A tryptophan at the very end of the chain is the most distinctive residue of this site on a MoaD/ThiS family protein from a Candidatus Bathyarchaeota archaeon. It closes a short tail beside hydrophobic strands and lysine-bearing loops.

Target sequence: MGVLNVNINGKTYELDDEMRIEELKEILGFPFDFIVFNSKGERIKGKLKGKVKDGETLFLIPKLLW

The binder is an antibody Fv, starting from: VH: QVQLQESGPGLVKPSETLSLTCTVSGGSISSDDYVWGWIRQPPGKGLEWIGSIDDKGRTLYNPSLKSRVTISVDTSKNQFSLKMNSMTAADTAVYYCARRTIKFLVDGGPVPVAYFDYWGQGTLVTVSS VL: QSALTQPPSVSGAPGQRVAISCTGSSALFAGGSKVHWYQQLPRTAPKLLIYGANYRASGVPDRFSGSQSGTSASLVITGLQPEDEADYFCQSNDYSRNRVVFGTGTKVTVL

Modelled complex:
Amino acid sequence: MGVLNVNINGKTYELDDEMRIEELKEILGFPFDFIVFNSKGERIKGKLKGKVKDGETLFLIPKLLW
Amino acid sequence: QVQLQESGPGLVKPSETLSLTCTVSGGSISSDDYVWGWIRQPPGKGLEWIGSIDDKGRTLYNPSLKSRVTISVDTSKNQFSLKMNSMTAADTAVYYCARRTIKFLVDGGPVPVAYFDYWGQGTLVTVSS
Amino acid sequence: QSALTQPPSVSGAPGQRVAISCTGSSALFAGGSKVHWYQQLPRTAPKLLIYGANYRASGVPDRFSGSQSGTSASLVITGLQPEDEADYFCQSNDYSRNRVVFGTGTKVTVL
Repeated sequence: MGVLNVNINGKTYELDDEMRIEELKEILGFPFDFIVFNSKGERIKGKLKGKVKDGETLFLIPKLLW
Repeated sequence: QVQLQESGPGLVKPSETLSLTCTVSGGSISSDDYVWGWIRQPPGKGLEWIGSIDDKGRTLYNPSLKSRVTISVDTSKNQFSLKMNSMTAADTAVYYCARRTIKFLVDGGPVPVAYFDYWGQGTLVTVSS
Repeated sequence: QSALTQPPSVSGAPGQRVAISCTGSSALFAGGSKVHWYQQLPRTAPKLLIYGANYRASGVPDRFSGSQSGTSASLVITGLQPEDEADYFCQSNDYSRNRVVFGTGTKVTVL
């Protein structure tokens, strides 16, 4: 079971690589839905493993506001 | 290729409720990639955003219209709808439905952008006494 | 009401350059917000032309270009052609008031 260090909104989080991106809402305490992008502008969905690298920065964009 | 088509009555009496439906084909309204919007244009005038709805039925409305607008989604029919109460002559316009997409631009620093990439052909709604 | 102001009309002869400004309050450009542009040919629906200030949508000729600085954005058409005669609208997202704002619109006339 792997751990990824991921930068989100200027903070670093230790995330389980088997975790799903959709679960970030609960972990971060965000009250609304969001879309997640990596630093290459690619949308990330589903499990982090194989899609998110250790040390990567993710960007969370509120869906309805943008 | 996604296509959007507005349907509904073209004539509405003053004080009555407008009801329009947008049917989406060539794509799924239940996709969490997109937001769906209504925009109107009075004849010979500019564009006014009415509101948007996502795949989960959450809405955002133009503050100037919010008190009389309801947008809803029916995923089983691949449709979303507009209701607007208390219509007046000032509400005579072409009504468009549109798909809103979000991209993340990385060139020159990371920036989110959202815009309407596909539009229906529009339907004229006339409010006549 | 629109908070993005455009000139009501511009005109040019075929082959000339025209520019359309889009200006608004700092709130409409806050947070790195980018302007988008739509072309509306006569009696048709709007069509995406430029997104993110300066990215052309698929199929848009390179004679269309966009730029943005401060609280102003610009659409430039070089080598103006008869088929460019249309209305052009800019659009921004006003995150401070949770709304989508379109510009007042510009009619381009090809002489």

Every structure and binding effect here is computed, and none is measured. Numbering runs sequentially along each chain, not by an antibody scheme. Binder residues carry HC (heavy chain) or LC (light chain); all others are the target's.

The first design changes D to L at HC position 55, in CDR-H2, and is expected to hurt binding. The aspartate forms a salt bridge with K63, while the leucine cannot be placed reliably. Losing that charge pair is the likely cost, and the starting sequence remains the working design.

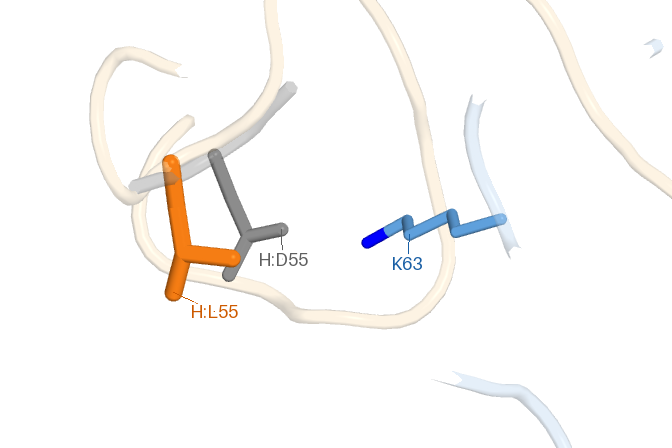
D to L at HC position 55 beside K63, with the old side chain in gray, the new one in orange and target residues in blue. Here and below, any dashes link polar atoms that lie close in one sampled model; only those that persist from model to model count as bonds in the text.

A to Y at HC position 114, in CDR-H3, is predicted to boost binding. Alanine rests against W66; tyrosine instead hydrogen-bonds to the P62 backbone and lies against L64. The pose shifts too: HC V35 trades K63 and L64 for L65, HC D54 leaves K63, HC W49 meets W66, and HC S52 bonds to the L65 backbone. The gain may come from the longer reach, the reseated tail, or both. Tyrosine enters the working design.

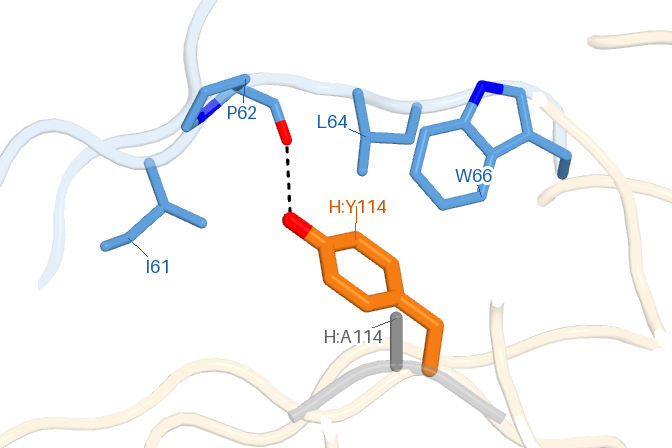
A to Y at HC position 114, with I61, P62, L64 and W66.

In CDR-H1, D to E at HC position 32 leaves predicted binding about the same. Glutamate keeps the R43 salt bridge and the backbone hydrogen bond with K63, and HC V35 regains K63. However, the K45 bridge and the backbone bond with R43 disappear, and the longer acid approaches the like-charged E22. With no net benefit, aspartate stays.

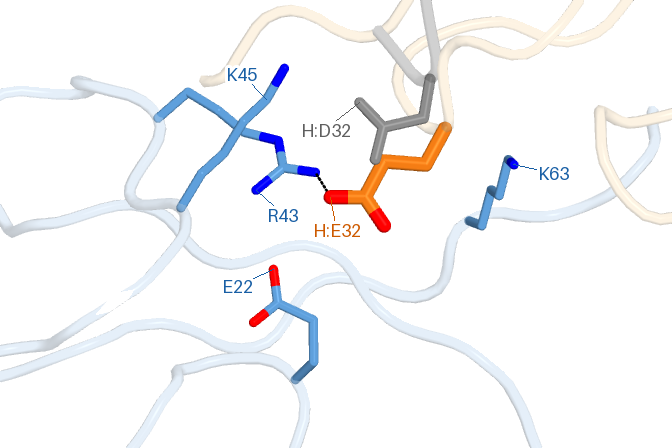
D to E at HC position 32, with E22, R43, K45 and K63.

Changing Y to K at HC position 114 is predicted to diminish binding. Tyrosine's hold on P62 and L64 is given up, and the lysine has no dependable placement, so the structure says little about what replaces it. The working design keeps tyrosine.

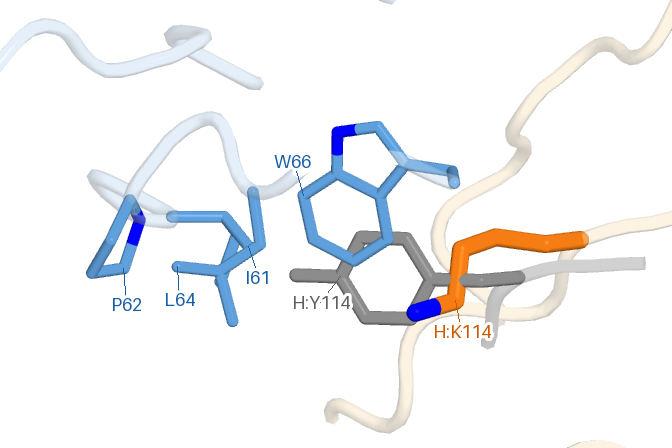
Y to K at HC position 114, with I61, P62, L64 and W66.

Y to R at HC position 114 is expected to help, and is carried forward. Arginine preserves the P62 backbone bond and the L64 packing while adding a hydrogen bond to the K63 backbone. HC R100 now bonds to that backbone as well, and HC I102 settles against K63. Since lysine fares poorly, positive charge alone is an unlikely explanation. Arginine and tyrosine both offer a flat group that donates hydrogen bonds, which probably suits the tail's exposed carbonyls.

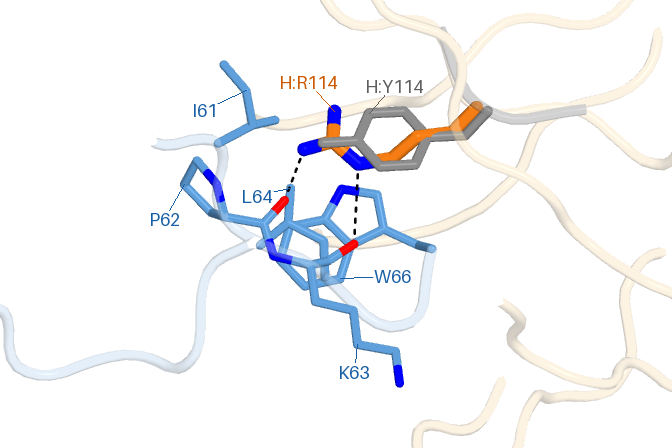
Y to R at HC position 114, with I61, P62, K63, L64 and W66.

D to E at HC position 33, in CDR-H1, is expected to make little difference and is not kept. Aspartate pairs with R43 and K45, whereas glutamate only grazes I35, R43 and K63. The contacts do not explain why losing those salt bridges costs so little.

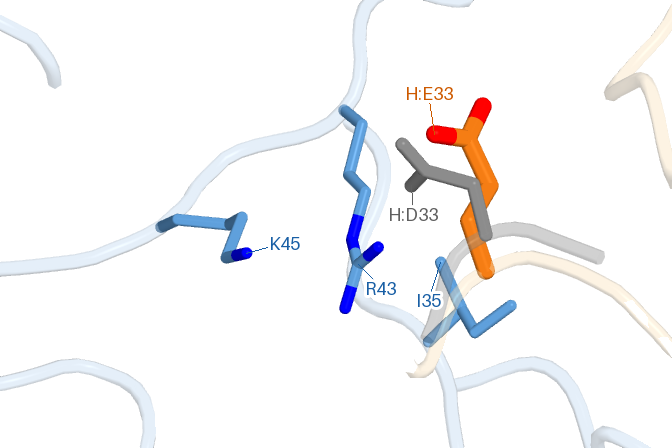
D to E at HC position 33, with I35, R43 and K45.

With R to D at HC position 114, binding is predicted to diminish sharply. Arginine engages the backbone of P62 and K63 and leans on L64; aspartate yields no trustworthy arrangement. A short carboxylate cannot donate those hydrogen bonds and would presumably be repelled by carbonyl oxygens. Arginine remains.

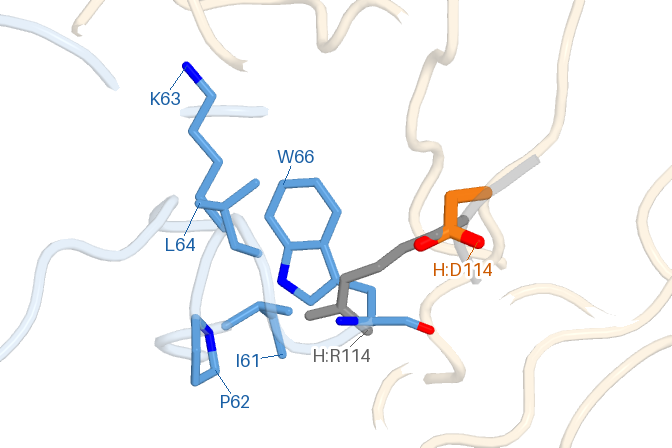
R to D at HC position 114, with I61, P62, K63, L64 and W66.

Elsewhere in CDR-H3, I to S at HC position 102 is expected to hurt. Isoleucine covers I35, F37 and K63, but serine merely brushes I35. HC R100 and HC R114 also lose their bonds to the K63 backbone. Nonpolar bulk here seems both to cover the strand and to steady neighbouring polar contacts, and isoleucine is retained.

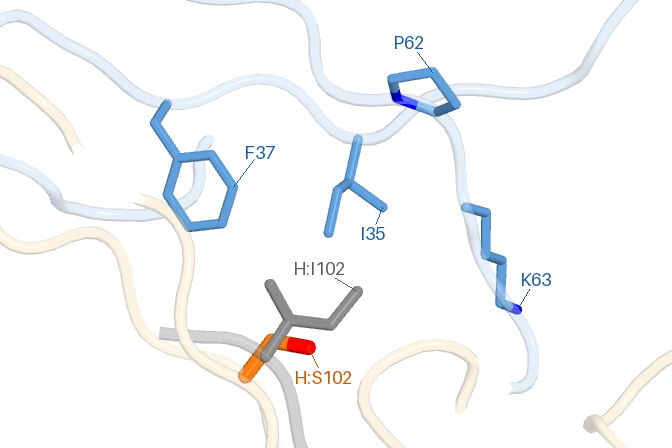
I to S at HC position 102, with I35, F37, P62 and K63.

P to V at HC position 112, in the same loop, is predicted to be neutral. Either side chain sits against I61, although with valine HC I102 slips off K63. A compact nonpolar residue appears sufficient, and the working design keeps proline.

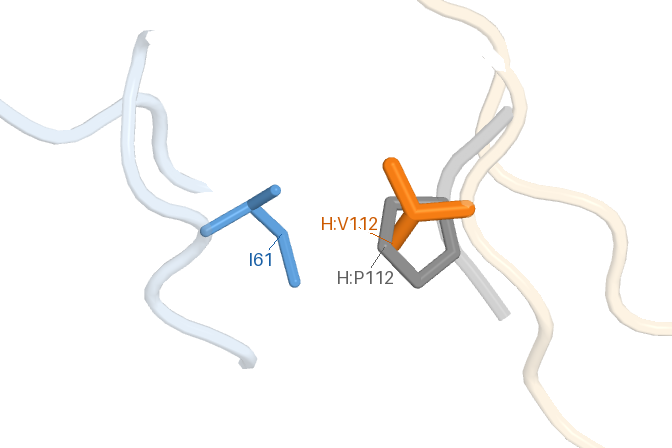
P to V at HC position 112, with I61.

In CDR-L3, N to G at LC position 98 has no clear effect on predicted binding. Asparagine lies against W66, which glycine hardly reaches, suggesting that this particular contact contributes little. The change is dropped.

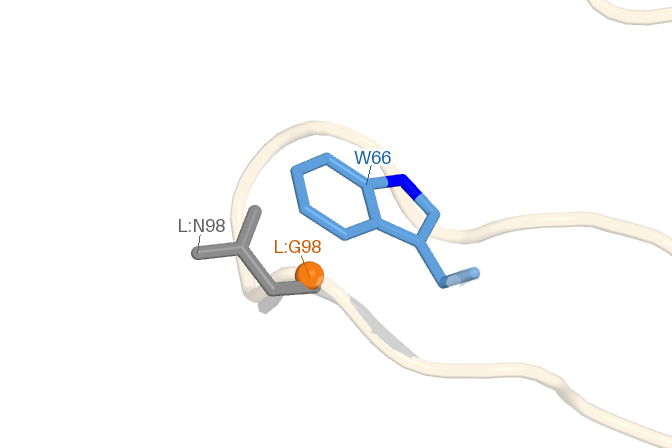
N to G at LC position 98, with W66.

N to S at LC position 93, also in CDR-L3, is expected neither to help nor to hurt. Both residues touch W66, and serine adds a hydrogen bond to its backbone. That bond may simply replace one made with water. Asparagine stays.

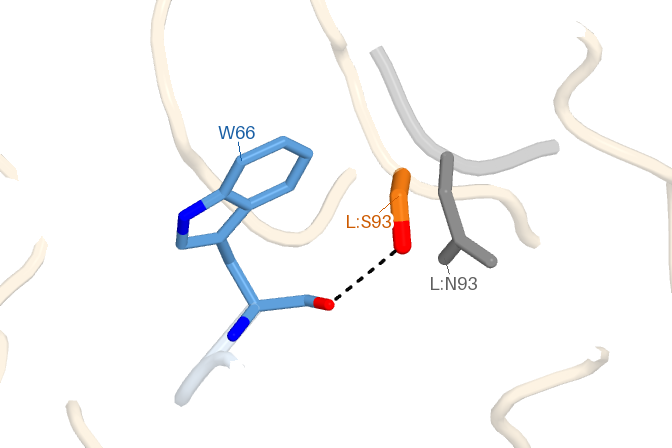
N to S at LC position 93, with W66.

Back in CDR-H2, S to H at HC position 52 is predicted to diminish binding. Serine hydrogen-bonds to the L65 backbone, while histidine only skims L64 and W66. HC V35 and HC D54 lose L65, and HC R100 loses its K63 backbone bond. New contacts from HC D54 to L64 and from HC R114 to W66 apparently do not compensate. The ring is probably too large for the tail to sit as before, and serine is kept.

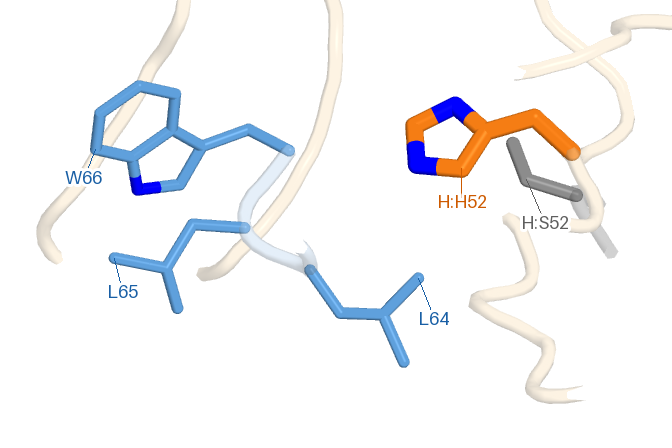
S to H at HC position 52, with L64, L65 and W66.

Predicted binding holds steady after N to D at LC position 98. Aspartate rests on W66 as asparagine does. Together with the glycine design, this suggests a position that tolerates both a missing side chain and a negative charge. The working design is unchanged.

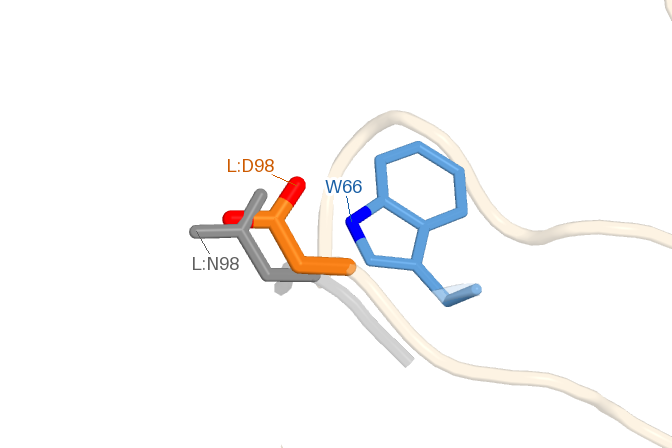
N to D at LC position 98, with W66.

F to L at HC position 104, in CDR-H3, is expected to help and joins the working design. Leucine meets the same residues as phenylalanine, namely F37, G41, F59 and I61, so the contacts alone do not explain the gain. A smaller, branched side chain may fit more comfortably among the target's rings.

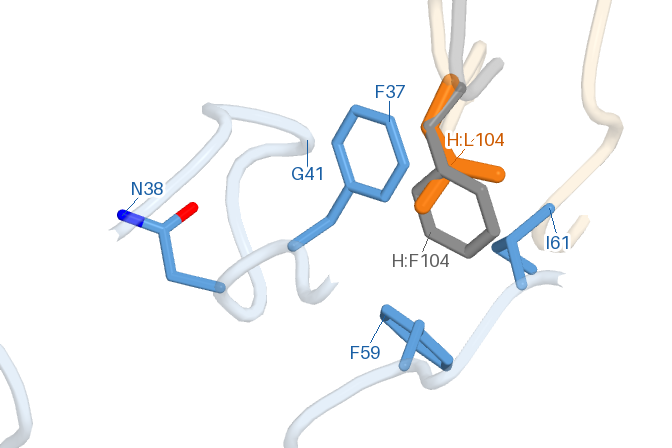
F to L at HC position 104, with F37, N38, G41, F59 and I61.

D to E at HC position 55 is predicted to leave binding much as it is, and is not adopted. Both acids form the salt bridge with K63. Set beside the leucine design, this implies that charge matters more here than length.

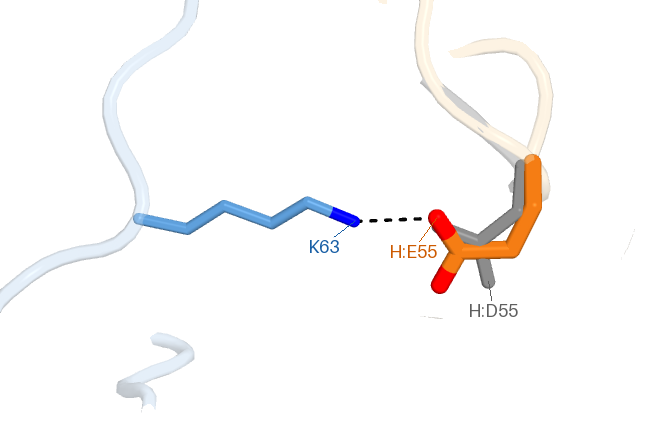
D to E at HC position 55, with K63.

The best design overall carries A to R at HC position 114 and F to L at HC position 104. It is predicted to bind far better than the start, though confidence in its modelled interface is only moderate.

Final sequence: VH: QVQLQESGPGLVKPSETLSLTCTVSGGSISSDDYVWGWIRQPPGKGLEWIGSIDDKGRTLYNPSLKSRVTISVDTSKNQFSLKMNSMTAADTAVYYCARRTIKLLVDGGPVPVRYFDYWGQGTLVTVSS VL: QSALTQPPSVSGAPGQRVAISCTGSSALFAGGSKVHWYQQLPRTAPKLLIYGANYRASGVPDRFSGSQSGTSASLVITGLQPEDEADYFCQSNDYSRNRVVFGTGTKVTVL

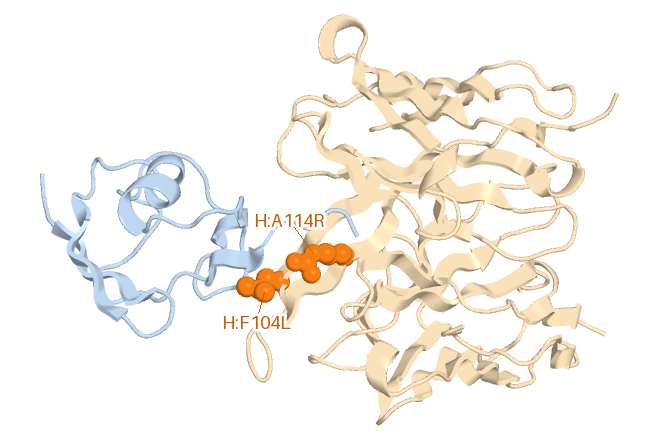
The final complex, with the target in pale blue, the binder in pale orange, and the changed side chains HC R114 and HC L104 as orange spheres.

The predictions favor a binder that covers the target's hydrophobic strands while hydrogen-bonding to the backbone of its tail. For the strands, that means aliphatic side chains in CDR-H3: isoleucine at HC 102 over I35 and F37, leucine at HC 104 among F37, F59 and I61, and proline or valine at HC 112. For the tail, it means a long, flat donor at HC 114, with arginine ahead of tyrosine, and a small serine at HC 52. An acid of either length suits HC 55, opposite K63. The acids at HC 32 and HC 33, facing R43 and K45, tolerate lengthening without benefit, and the changes tried at LC 93 and LC 98 beside W66 are likewise neutral. The predictions argue against leucine in place of the acid at HC 55, a small polar residue at HC 102, a bulky ring at HC 52, and lysine or especially aspartate at HC 114.